# Stepwise substitutions in a nanobody against a Bacteroidota nucleotidyltransferase

The target is a nucleotidyltransferase from Bacteroidota, possibly one domain of a longer protein.

Target sequence: MELVERNRDQLIELCVNHKVGQLYIFGSALTNQFNESSDMDFLVQFGRIDLLEYFDNYMDFKEQLETLFGRSVDLIENQAIKNPIFRRVIDREKQLIYERKSA

Starting nanobody, numbered sequentially from its first residue: QVQLQESGGGLVQAGGSLRLSCAGSGRLDDNYMVAWFRQAPGKEREFVSSILPKYDATVYRDSVKGRFTIARDNAANAVYLQMNSLKPEDTAVYYCAAGDLKRHKKYWGQGTQVTVSS

A model of the two together, with the target as the first chain:
């Protein structure tokens, strides 16, 4: 969580530029096992996005998160999770780190 | 690098089915996002469906939801697009695309023609 807070302003900018509605963190970044070599795991809910742009937007957002945090990122889209066991685990463990303030 | 080859296109009557296949020359492992796009003559290319490498995550264009199914077959190193209840509006060249989520590179196939006659 310190890593997220240290980069908060840039994280917000990336989320705005990539049409993110909500961004959550989960996995090892929320535990005492997190270290320099740990991946970061994010759950994303995009807002309104043109489907033609979806593929490129996803890839670019993942890449820019990796640049921002200096490590590999596993980026999972919230609406695409179909495994109910995995859904329950993520929903229990996730922590909201960005939410778009709509009008 | 991965080279992509589409197959399974052809001519079919409305209401019929086709199964498209996207095969990679290299392993399409859990670092790859795979998507299908299509482009009809005189139209802009449009997204059809995608599958992410983990977690059985799939996304569909609204107009094909319930009719098309994207699936990964890791044993065959392929991604399929099962197209049911085909309509003349589905006529297009269908392209497979793969995004290397680790190296941040995209690869495109050559396309396969799907023609749906009324």
């Amino acid at each position: 969580m310190e890593l997220v807070e240290r980069n908060r302003d840039q994280l917000i900018e990336l989320c705005v530029n990539h049409k993110v509605g909500q961004l959550y963190i989960f996995g090892s970044a929320l535990t005492n096992q997190f270290n320099e070599s740990s991946d970061m795991d994010f759950l994303v809910q995009f807002g309104r996005i043109d489907l033609l742009e979806y593929f490129d937007n996803y890839m670019d957002f993942k890449e820019q998160l990796e640049t921002l945090f200096g490590r590999s990122v596993d980026l999972i889209e919230n609406q695409a999770i179909k495994n109910p066991i995995f859904r329950r685990v993520i929903d229990r463990e996730k922590q909201l780190i960005y939410e778009r303030k709509s009008a | 690098q991965v080279q992509l080859q589409e197959s399974g296109g052809g001519l079919v009557q409305a209401g019929g089915s086709l199964r498209l296949s996207c095969a990679g020359s290299g392993r399409l492992d859990d670092n790859y996002m795979v998507a299908w796009f299509r482009q009809a003559p005189g139209k802009e290319r449009e997204f059809v469906s995608s599958i992410l490498p983990k977690y059985d995550a799939t996304v569909y264009r609204d107009s094909v939801k319930g009719r098309f199914t994207i699936a990964r077959d890791n044993a065959a190193n392929a991604v399929y697009l099962q197209m049911n209840s085909l309509k003349p509006e589905d006529t297009a060249v269908y392209y497979c695309a793969a995004g290397d989520l680790k190296r941040h590179k995209k690869y495109w196939g050559q396309g396969t023609q799907v023609t749906v006659s009324s």

Nothing here was tested in the laboratory: structures and outcomes alike are computed predictions.

1. Round 1 looks at Leu52Tyr + Gly99Phe + Asp100Ile. The predicted call is reduced binding, so the starting design remains the best design so far. In that design, Leu52 in CDR2 rests against the target's Tyr58, while Gly99 and Asp100 in CDR3 only graze the target near Met59. None of the new side chains can be placed reliably. Three larger side chains arriving together may crowd the interface, but the round cannot say which one matters.

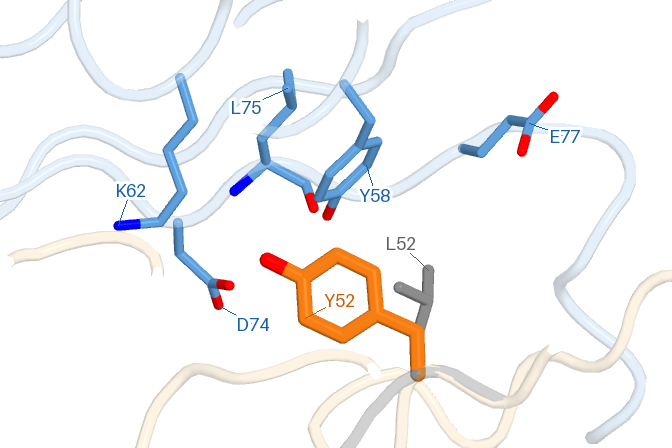
Close-up of Leu52Tyr laid onto the earlier design's pose, with the old side chain gray, the new one orange, and target residues including Tyr58, Lys62 and Asp74 blue. The close-ups each come from a single predicted structure, whose polar contacts are dashed; only those that persist from model to model count as bonds in the text.

2. The substitutions Tyr55Leu + Lys102Gln + Lys106His are predicted to compromise affinity for the target, and the starting design stays in place. Tyr55 in CDR2 hydrogen-bonds to the target's Asp74 and lies against Ile76 and Phe86. In CDR3, Lys106 forms a salt bridge with the target's Asp56, while Lys102 has no lasting contact. The new positions are uncertain. A likely factor is that leucine has neither the ring nor the polar group of tyrosine, though the other changes may contribute.

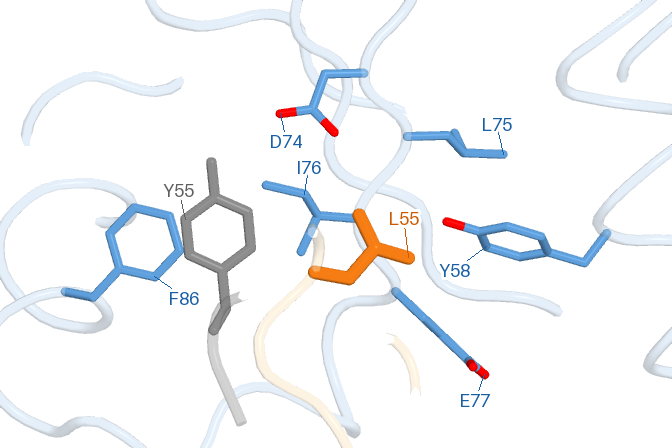
Close-up of Tyr55Leu laid onto the earlier design's pose, with target residues including Asp74, Ile76 and Phe86.

3. When Lys54Asn + Ala97Thr + His104Arg go into the binder, its predicted affinity for the target falls, and the substitutions are not kept. Lys54 in CDR2 pairs with the target's Asp74 in a salt bridge. Ala97 in CDR3 touches the target's Phe55, and His104 meets Glu63 and hydrogen-bonds to Glu66. The model gives no dependable view of the replacements. Asparagine is uncharged and cannot keep the salt bridge, which is one plausible cause among three changes.

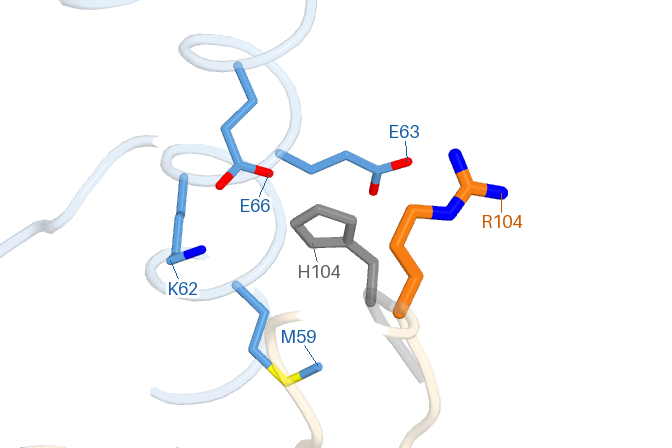
Close-up of His104Arg laid onto the earlier design's pose, with target residues Met59, Lys62, Glu63 and Glu66.

4. The binder with Tyr55Ile + Asp100Tyr + Lys106Arg is predicted to underperform the best design so far, which is still the starting one. Tyr55 again gives up its hydrogen bond to the target's Asp74, since isoleucine's side chain cannot form one. Arginine at 106 keeps the positive charge that lysine offers the target's Asp56, so loss of charge there cannot be the explanation. The new contacts are unresolved, and the loss of tyrosine's polar ring is only a probable contributor.

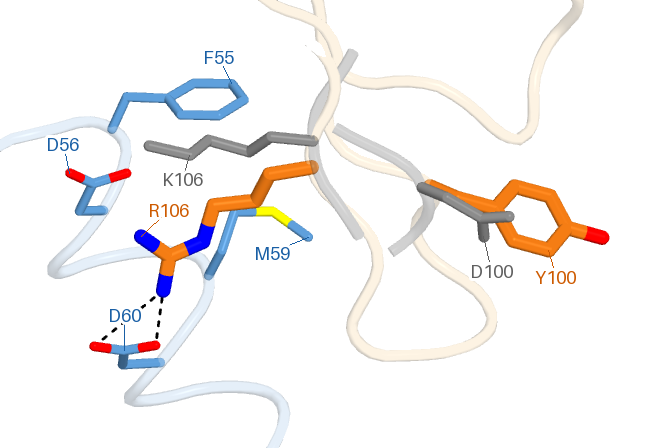
Close-up of Lys106Arg and Asp100Tyr, with target residues Phe55, Asp56, Met59 and Asp60.

5. If Leu101Met is introduced, the predicted verdict for binding is no change, and the starting design is retained. Leu101 in CDR3 lies against the target's Tyr58 and Lys62, and its backbone hydrogen-bonds to Lys62. The pose of the methionine is not trustworthy in detail. Both side chains are nonpolar and similar in size, which probably explains why the exchange is tolerated.

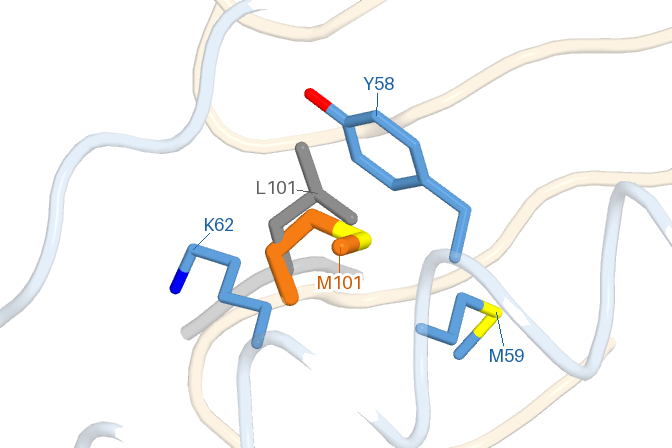
Close-up of Leu101Met, with target residues Tyr58, Met59 and Lys62.

6. Round 6 looks at Met33Ile + Ser50Asn + Leu52Arg. The predicted call is again reduced binding, and the starting design carries on. Met33 in CDR1 reaches the target's Tyr54, Phe55 and Tyr58. Ser50 in CDR2 makes only slight contact with Tyr54, and Leu52 covers Tyr58. No reliable contacts are available for the variant. Arginine puts a charge where a nonpolar side chain had met an aromatic ring, a possible penalty that the other two changes prevent us from isolating.

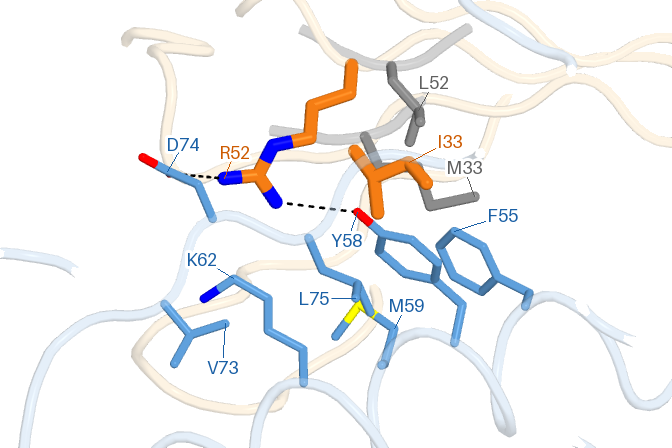
Close-up of Met33Ile and Leu52Arg, with target residues including Phe55, Tyr58, Lys62 and Asp74.

7. The substitution Ala35Phe is predicted to compromise affinity for the target, so the best design so far keeps its alanine. Ala35 belongs to CDR1 and touches the target's Phe55. Phenylalanine is much larger, and its placement is unclear. As this is a single change, the predicted loss belongs to position 35 alone; the likeliest reason is that there is too little room for a ring.

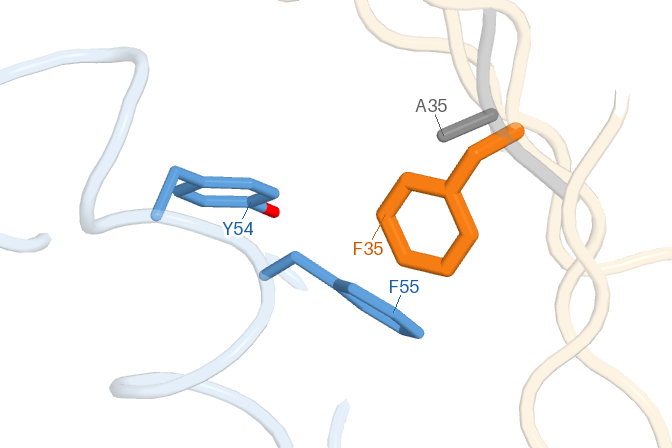
Close-up of Ala35Phe, with target residues Tyr54 and Phe55.

8. When Gly99Lys + Leu101Thr + Lys105Arg go into the binder, its predicted affinity for the target falls, and the starting design is kept. All three positions are in CDR3. Leu101 supplies the main contacts, with the target's Tyr58 and Lys62; Gly99 and Lys105 are peripheral, near Met59. The model leaves the new side chains unsettled. Threonine is smaller and more polar than leucine, so it probably covers Tyr58 less well, but the shares of the three changes are unknown.

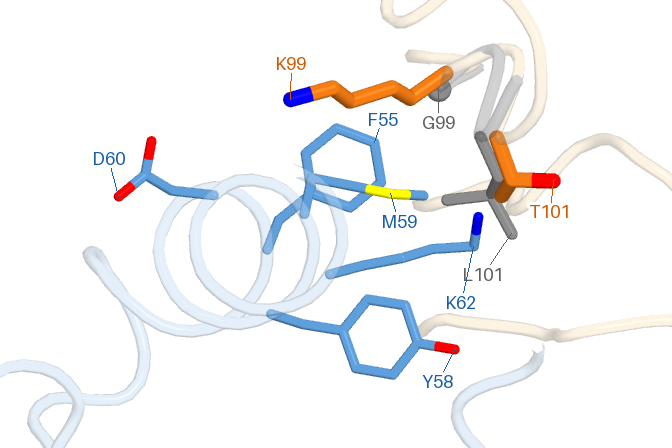
Close-up of Leu101Thr and Gly99Lys, with target residues including Tyr58, Met59, Asp60 and Lys62.

9. The binder with Ala35Tyr is predicted to underperform the best design so far, which does not change. This is a second single test of the small CDR1 residue facing the target's Phe55. Tyrosine has a ring like phenylalanine's plus a hydroxyl group, and it too lacks a dependable pose. The extra polar group brings no predicted rescue, which fits the inference that bulk is the problem at this position.

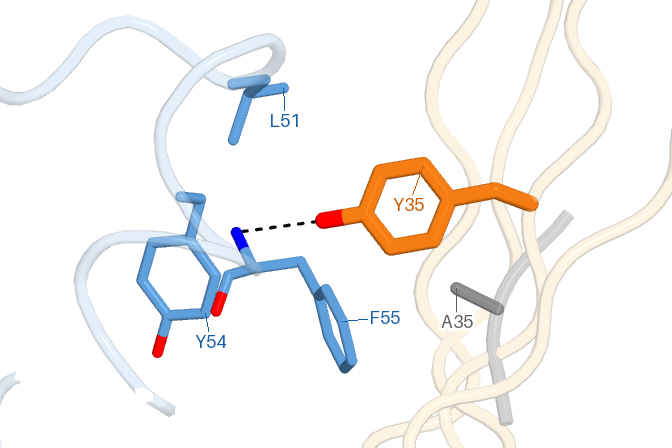
Close-up of Ala35Tyr, with target residues Leu51, Tyr54 and Phe55.

10. If Ala98Leu + Gly99Lys + His104Tyr are introduced, the predicted verdict for binding is impairment, and the starting design stands. His104 is the best-connected of the three, meeting the target's Glu63 and hydrogen-bonding to Glu66. Ala98 and Gly99 have only marginal contact around Phe55. The fate of these contacts is not resolved. Each replacement is larger than the residue it displaces, so crowding in CDR3 is possible, but no single change can be blamed.

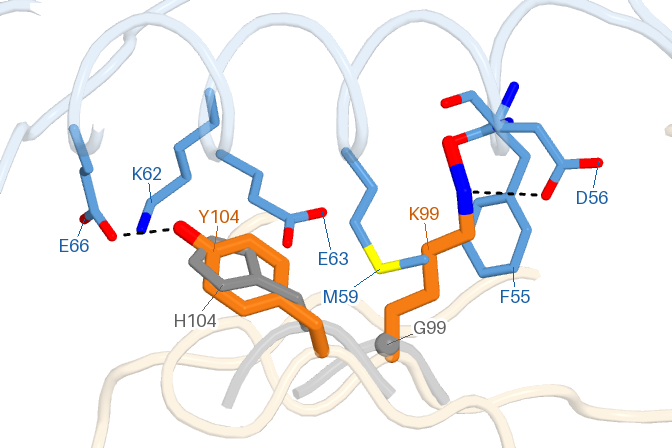
Close-up of His104Tyr and Gly99Lys, with target residues including Phe55, Glu63 and Glu66.

11. Round 11 looks at Ala97Met. The predicted call is reduced binding, and the alanine stays. Ala97 sits at the start of CDR3, against the target's Phe55. Methionine is longer and still nonpolar, so more contact with that ring might have been expected. The model gives no trustworthy placement for it, and the available contacts do not explain the loss. Being a single change, it does show that added nonpolar length is not enough here.

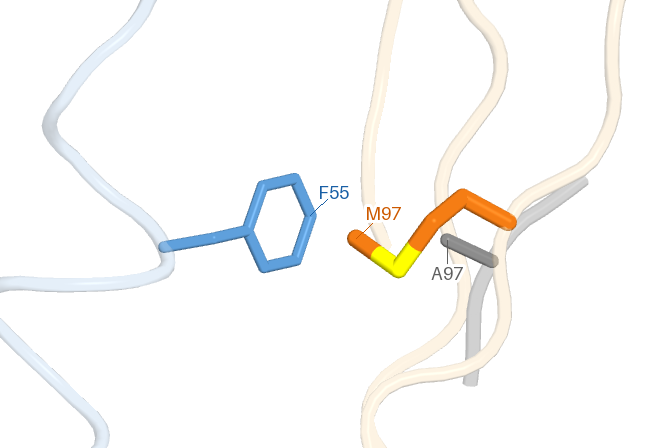
Close-up of Ala97Met, with target residue Phe55.

12. The substitutions Val59His + Leu101Tyr + Lys105Gln are predicted to compromise affinity for the target, leaving the starting design in place. Val59 in CDR2 rests on the target's Tyr54, and Leu101 on Tyr58 and Lys62; Lys105 is marginal. The variant's contacts are uncertain. Two nonpolar side chains become more polar at once, which may suit these surfaces less well, but the effects cannot be separated.

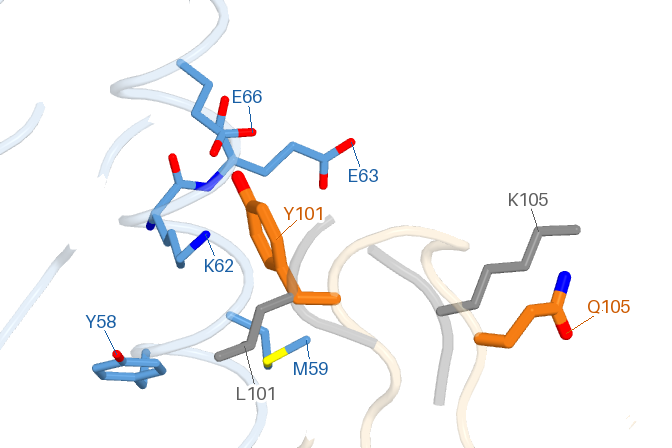
Close-up of Leu101Tyr and Lys105Gln, with target residues including Tyr58, Lys62, Glu63 and Glu66.

13. When Ala57Lys goes into the binder, its predicted affinity for the target rises by a large margin, and this becomes the best design so far. Ala57 in CDR2 had touched only the target's Ala80. Lys57 keeps that contact, adds Gln79, hydrogen-bonds to Tyr54 and forms a salt bridge with Glu77. Elsewhere, the binder's Phe37 gains contact with the target's Leu52. The new pairing of opposite charges is the likely reason, and the gain belongs to this one substitution.

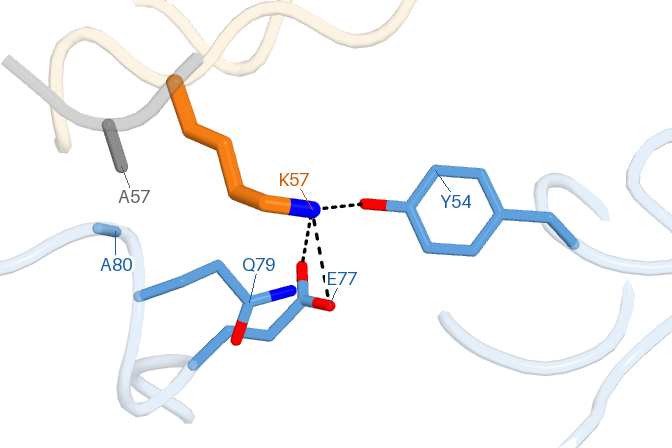
Close-up of Ala57Lys, with target residues Tyr54, Glu77, Gln79 and Ala80.

14. The binder with Tyr55Trp + Ala97Arg + Arg103Thr is predicted to outbind the best design so far by a wide margin, and it takes that place. Trp55 keeps Ile76 of the target but not Leu75. Arg97 stays on Phe55 and adds a salt bridge with the target's Asp56. Position 103 has no lasting contact before or after. Met33 and Leu101 newly reach Met59, and Lys106 pairs with Asp60. Arginine's positive charge plausibly helps, but the three changes were not separated.

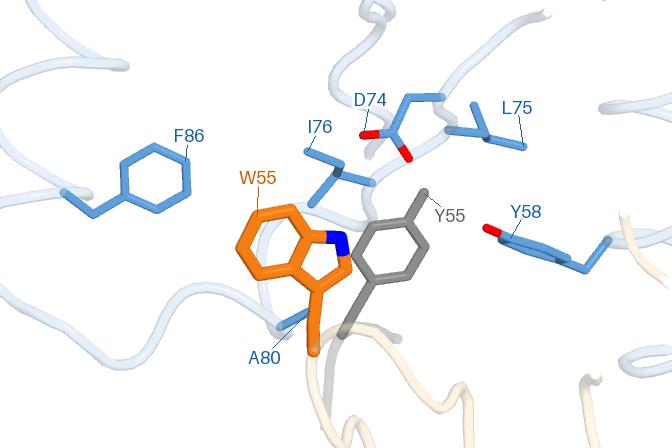
Close-up of Tyr55Trp, with target residues including Asp74, Leu75, Ile76 and Phe86.

15. If Ser50Thr + Arg97Leu are introduced, the predicted verdict for binding is severe impairment, and the round 14 design is retained. Thr50 makes firmer contact with the target's Tyr54, and Leu52 reaches it too. Leu97 still touches Phe55 but loses the salt bridge with the target's Asp56. Met33 also loses Met59, and Lys106 its pairing with Asp60. Losing charge pairs probably outweighs the added contact, although Ser50Thr may share the blame.

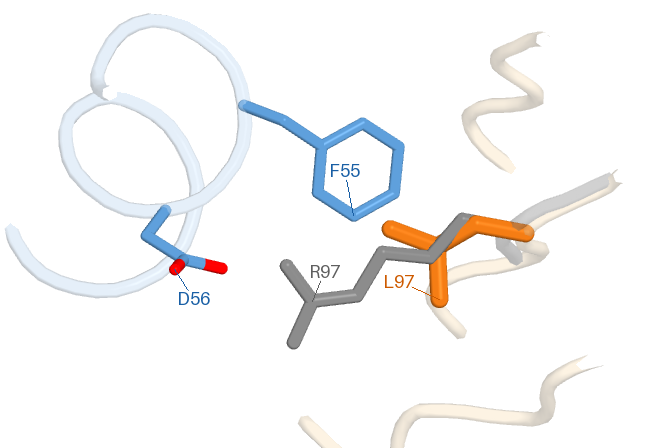
Close-up of Arg97Leu, with target residues Phe55 and Asp56.

16. Round 16 looks at Leu52Ala + Trp55His + Asp56Arg, all in CDR2. The predicted call is greatly reduced binding, so none is kept. Ala52 no longer reaches the target's Tyr58. His55 still touches Ile76 and adds Ala80 and Phe86. The binder's Asp56 had hydrogen-bonded through its backbone to the target's Lys82, and Arg56 has no lasting contact. Placing a positive charge near Lys82 is probably unfavorable, but the alanine could matter as much.

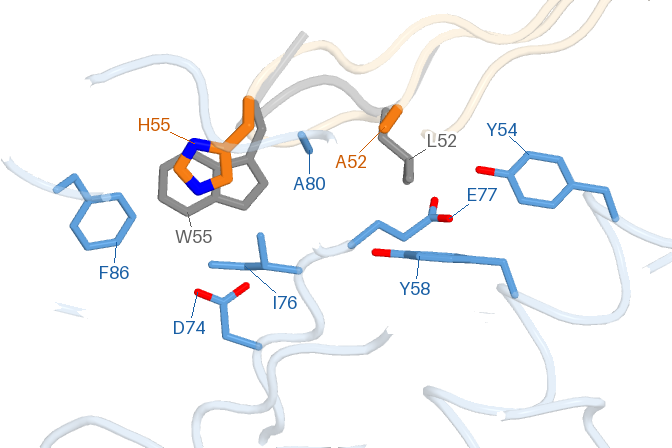
Close-up of Trp55His and Leu52Ala, with target residues including Tyr58, Asp74, Ile76 and Phe86.

17. The substitutions Ser50Tyr + Val59Ile + Leu101Ile are predicted to compromise affinity for the target severely, and the round 14 design remains. Tyr50 gains the target's Tyr54, while Ile59 moves from Tyr54 to Leu51. Ile101 keeps Lys62, including the backbone hydrogen bond, but loses Tyr58 and Met59. Pro53 gains Tyr58 as Leu52 loses it, Met33 loses Met59, and Lys54 loses its salt bridge with Asp74. That lost charge pair is a plausible part of the cost, whichever substitution causes it.

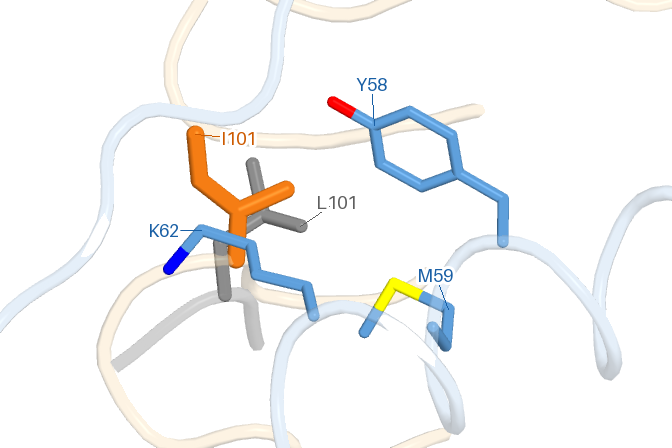
Close-up of Leu101Ile, with target residues Tyr58, Met59 and Lys62.

18. When Leu52Ile + Pro53Phe go into the binder, its predicted affinity for the target rises clearly, and this becomes the best design so far. Ile52 keeps the contact with the target's Tyr58, and Phe53, like Pro53, has no lasting contact. The visible gain is next door: Trp55 now touches Asp74, and its side chain hydrogen-bonds to the backbone of Leu75. Met33 loses Met59. The better-anchored tryptophan may explain the result, but credit cannot be divided between the two changes.

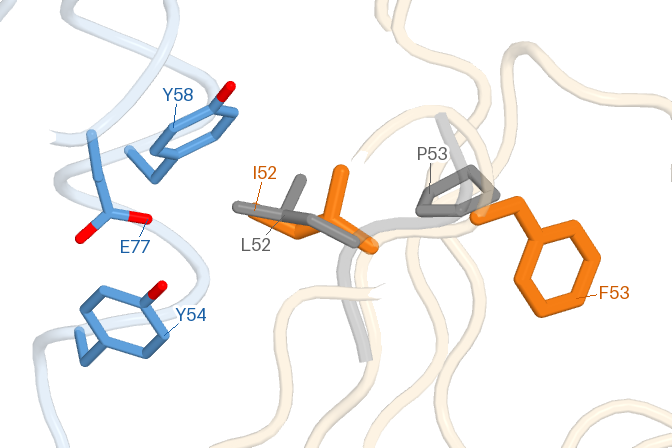
Close-up of Leu52Ile and Pro53Phe, with target residues Tyr54, Tyr58 and Glu77.

19. The binder with Ile52Phe is predicted to underperform the best design so far by a wide margin, so Ile52 stays. Phe52 keeps the target's Tyr58 and even adds Tyr54. In exchange, Met33 loses Tyr54, and Trp55 loses its hydrogen bond to the backbone of Leu75. The larger ring probably disturbs its neighbors, though these few contacts may not account for the whole drop.

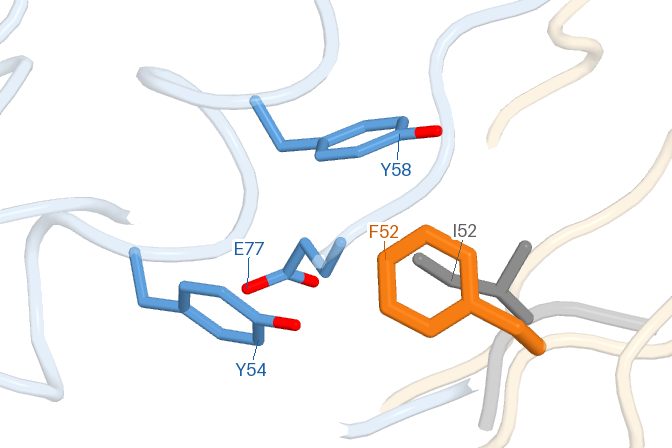
Close-up of Ile52Phe, with target residues Tyr54, Tyr58 and Glu77.

The overall best is the round 18 design, predicted to bind far better than the start. It carries Leu52Ile, Pro53Phe, Tyr55Trp, Ala57Lys, Ala97Arg and Arg103Thr.

Final sequence: QVQLQESGGGLVQAGGSLRLSCAGSGRLDDNYMVAWFRQAPGKEREFVSSIIFKWDKTVYRDSVKGRFTIARDNAANAVYLQMNSLKPEDTAVYYCRAGDLKTHKKYWGQGTQVTVSS

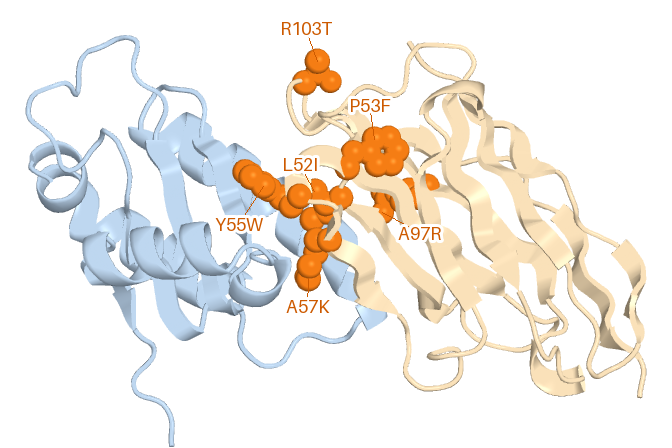
The whole final complex, with the target pale blue, the binder pale orange, and the side chains that differ from the start shown as orange spheres.

What this target wants, as far as the predictions go, is a binder that pairs positive side chains with its acidic residues around a compact nonpolar center. The clearest case is position 57, where lysine alone brings a large predicted gain by meeting Glu77. Lys54 facing Asp74, and Arg97 and Lys106 facing the target's Asp56, follow the same pattern, though their substitutions were tested only in combination. At 97, methionine alone is predicted to be worse than alanine.

The center needs side chains of the right size. Position 35 favors alanine over either large ring. Position 52 favors a mid-sized nonpolar residue: phenylalanine alone is strongly disfavored, while isoleucine is favored alongside Pro53Phe. Position 101 accepts leucine or methionine, and rounds with threonine, tyrosine or isoleucine there all fare worse, in company. Position 55 appears to suit tryptophan, which touches Ile76 and can hydrogen-bond near Leu75; leucine, isoleucine and histidine appear only in losing combinations.

The predictions favor leaving His104 facing Glu63 and Glu66, and keeping positive charge away from binder position 56, near Lys82. They also advise against enlarging Ser50 or Gly99, with the caution that neither was tested alone.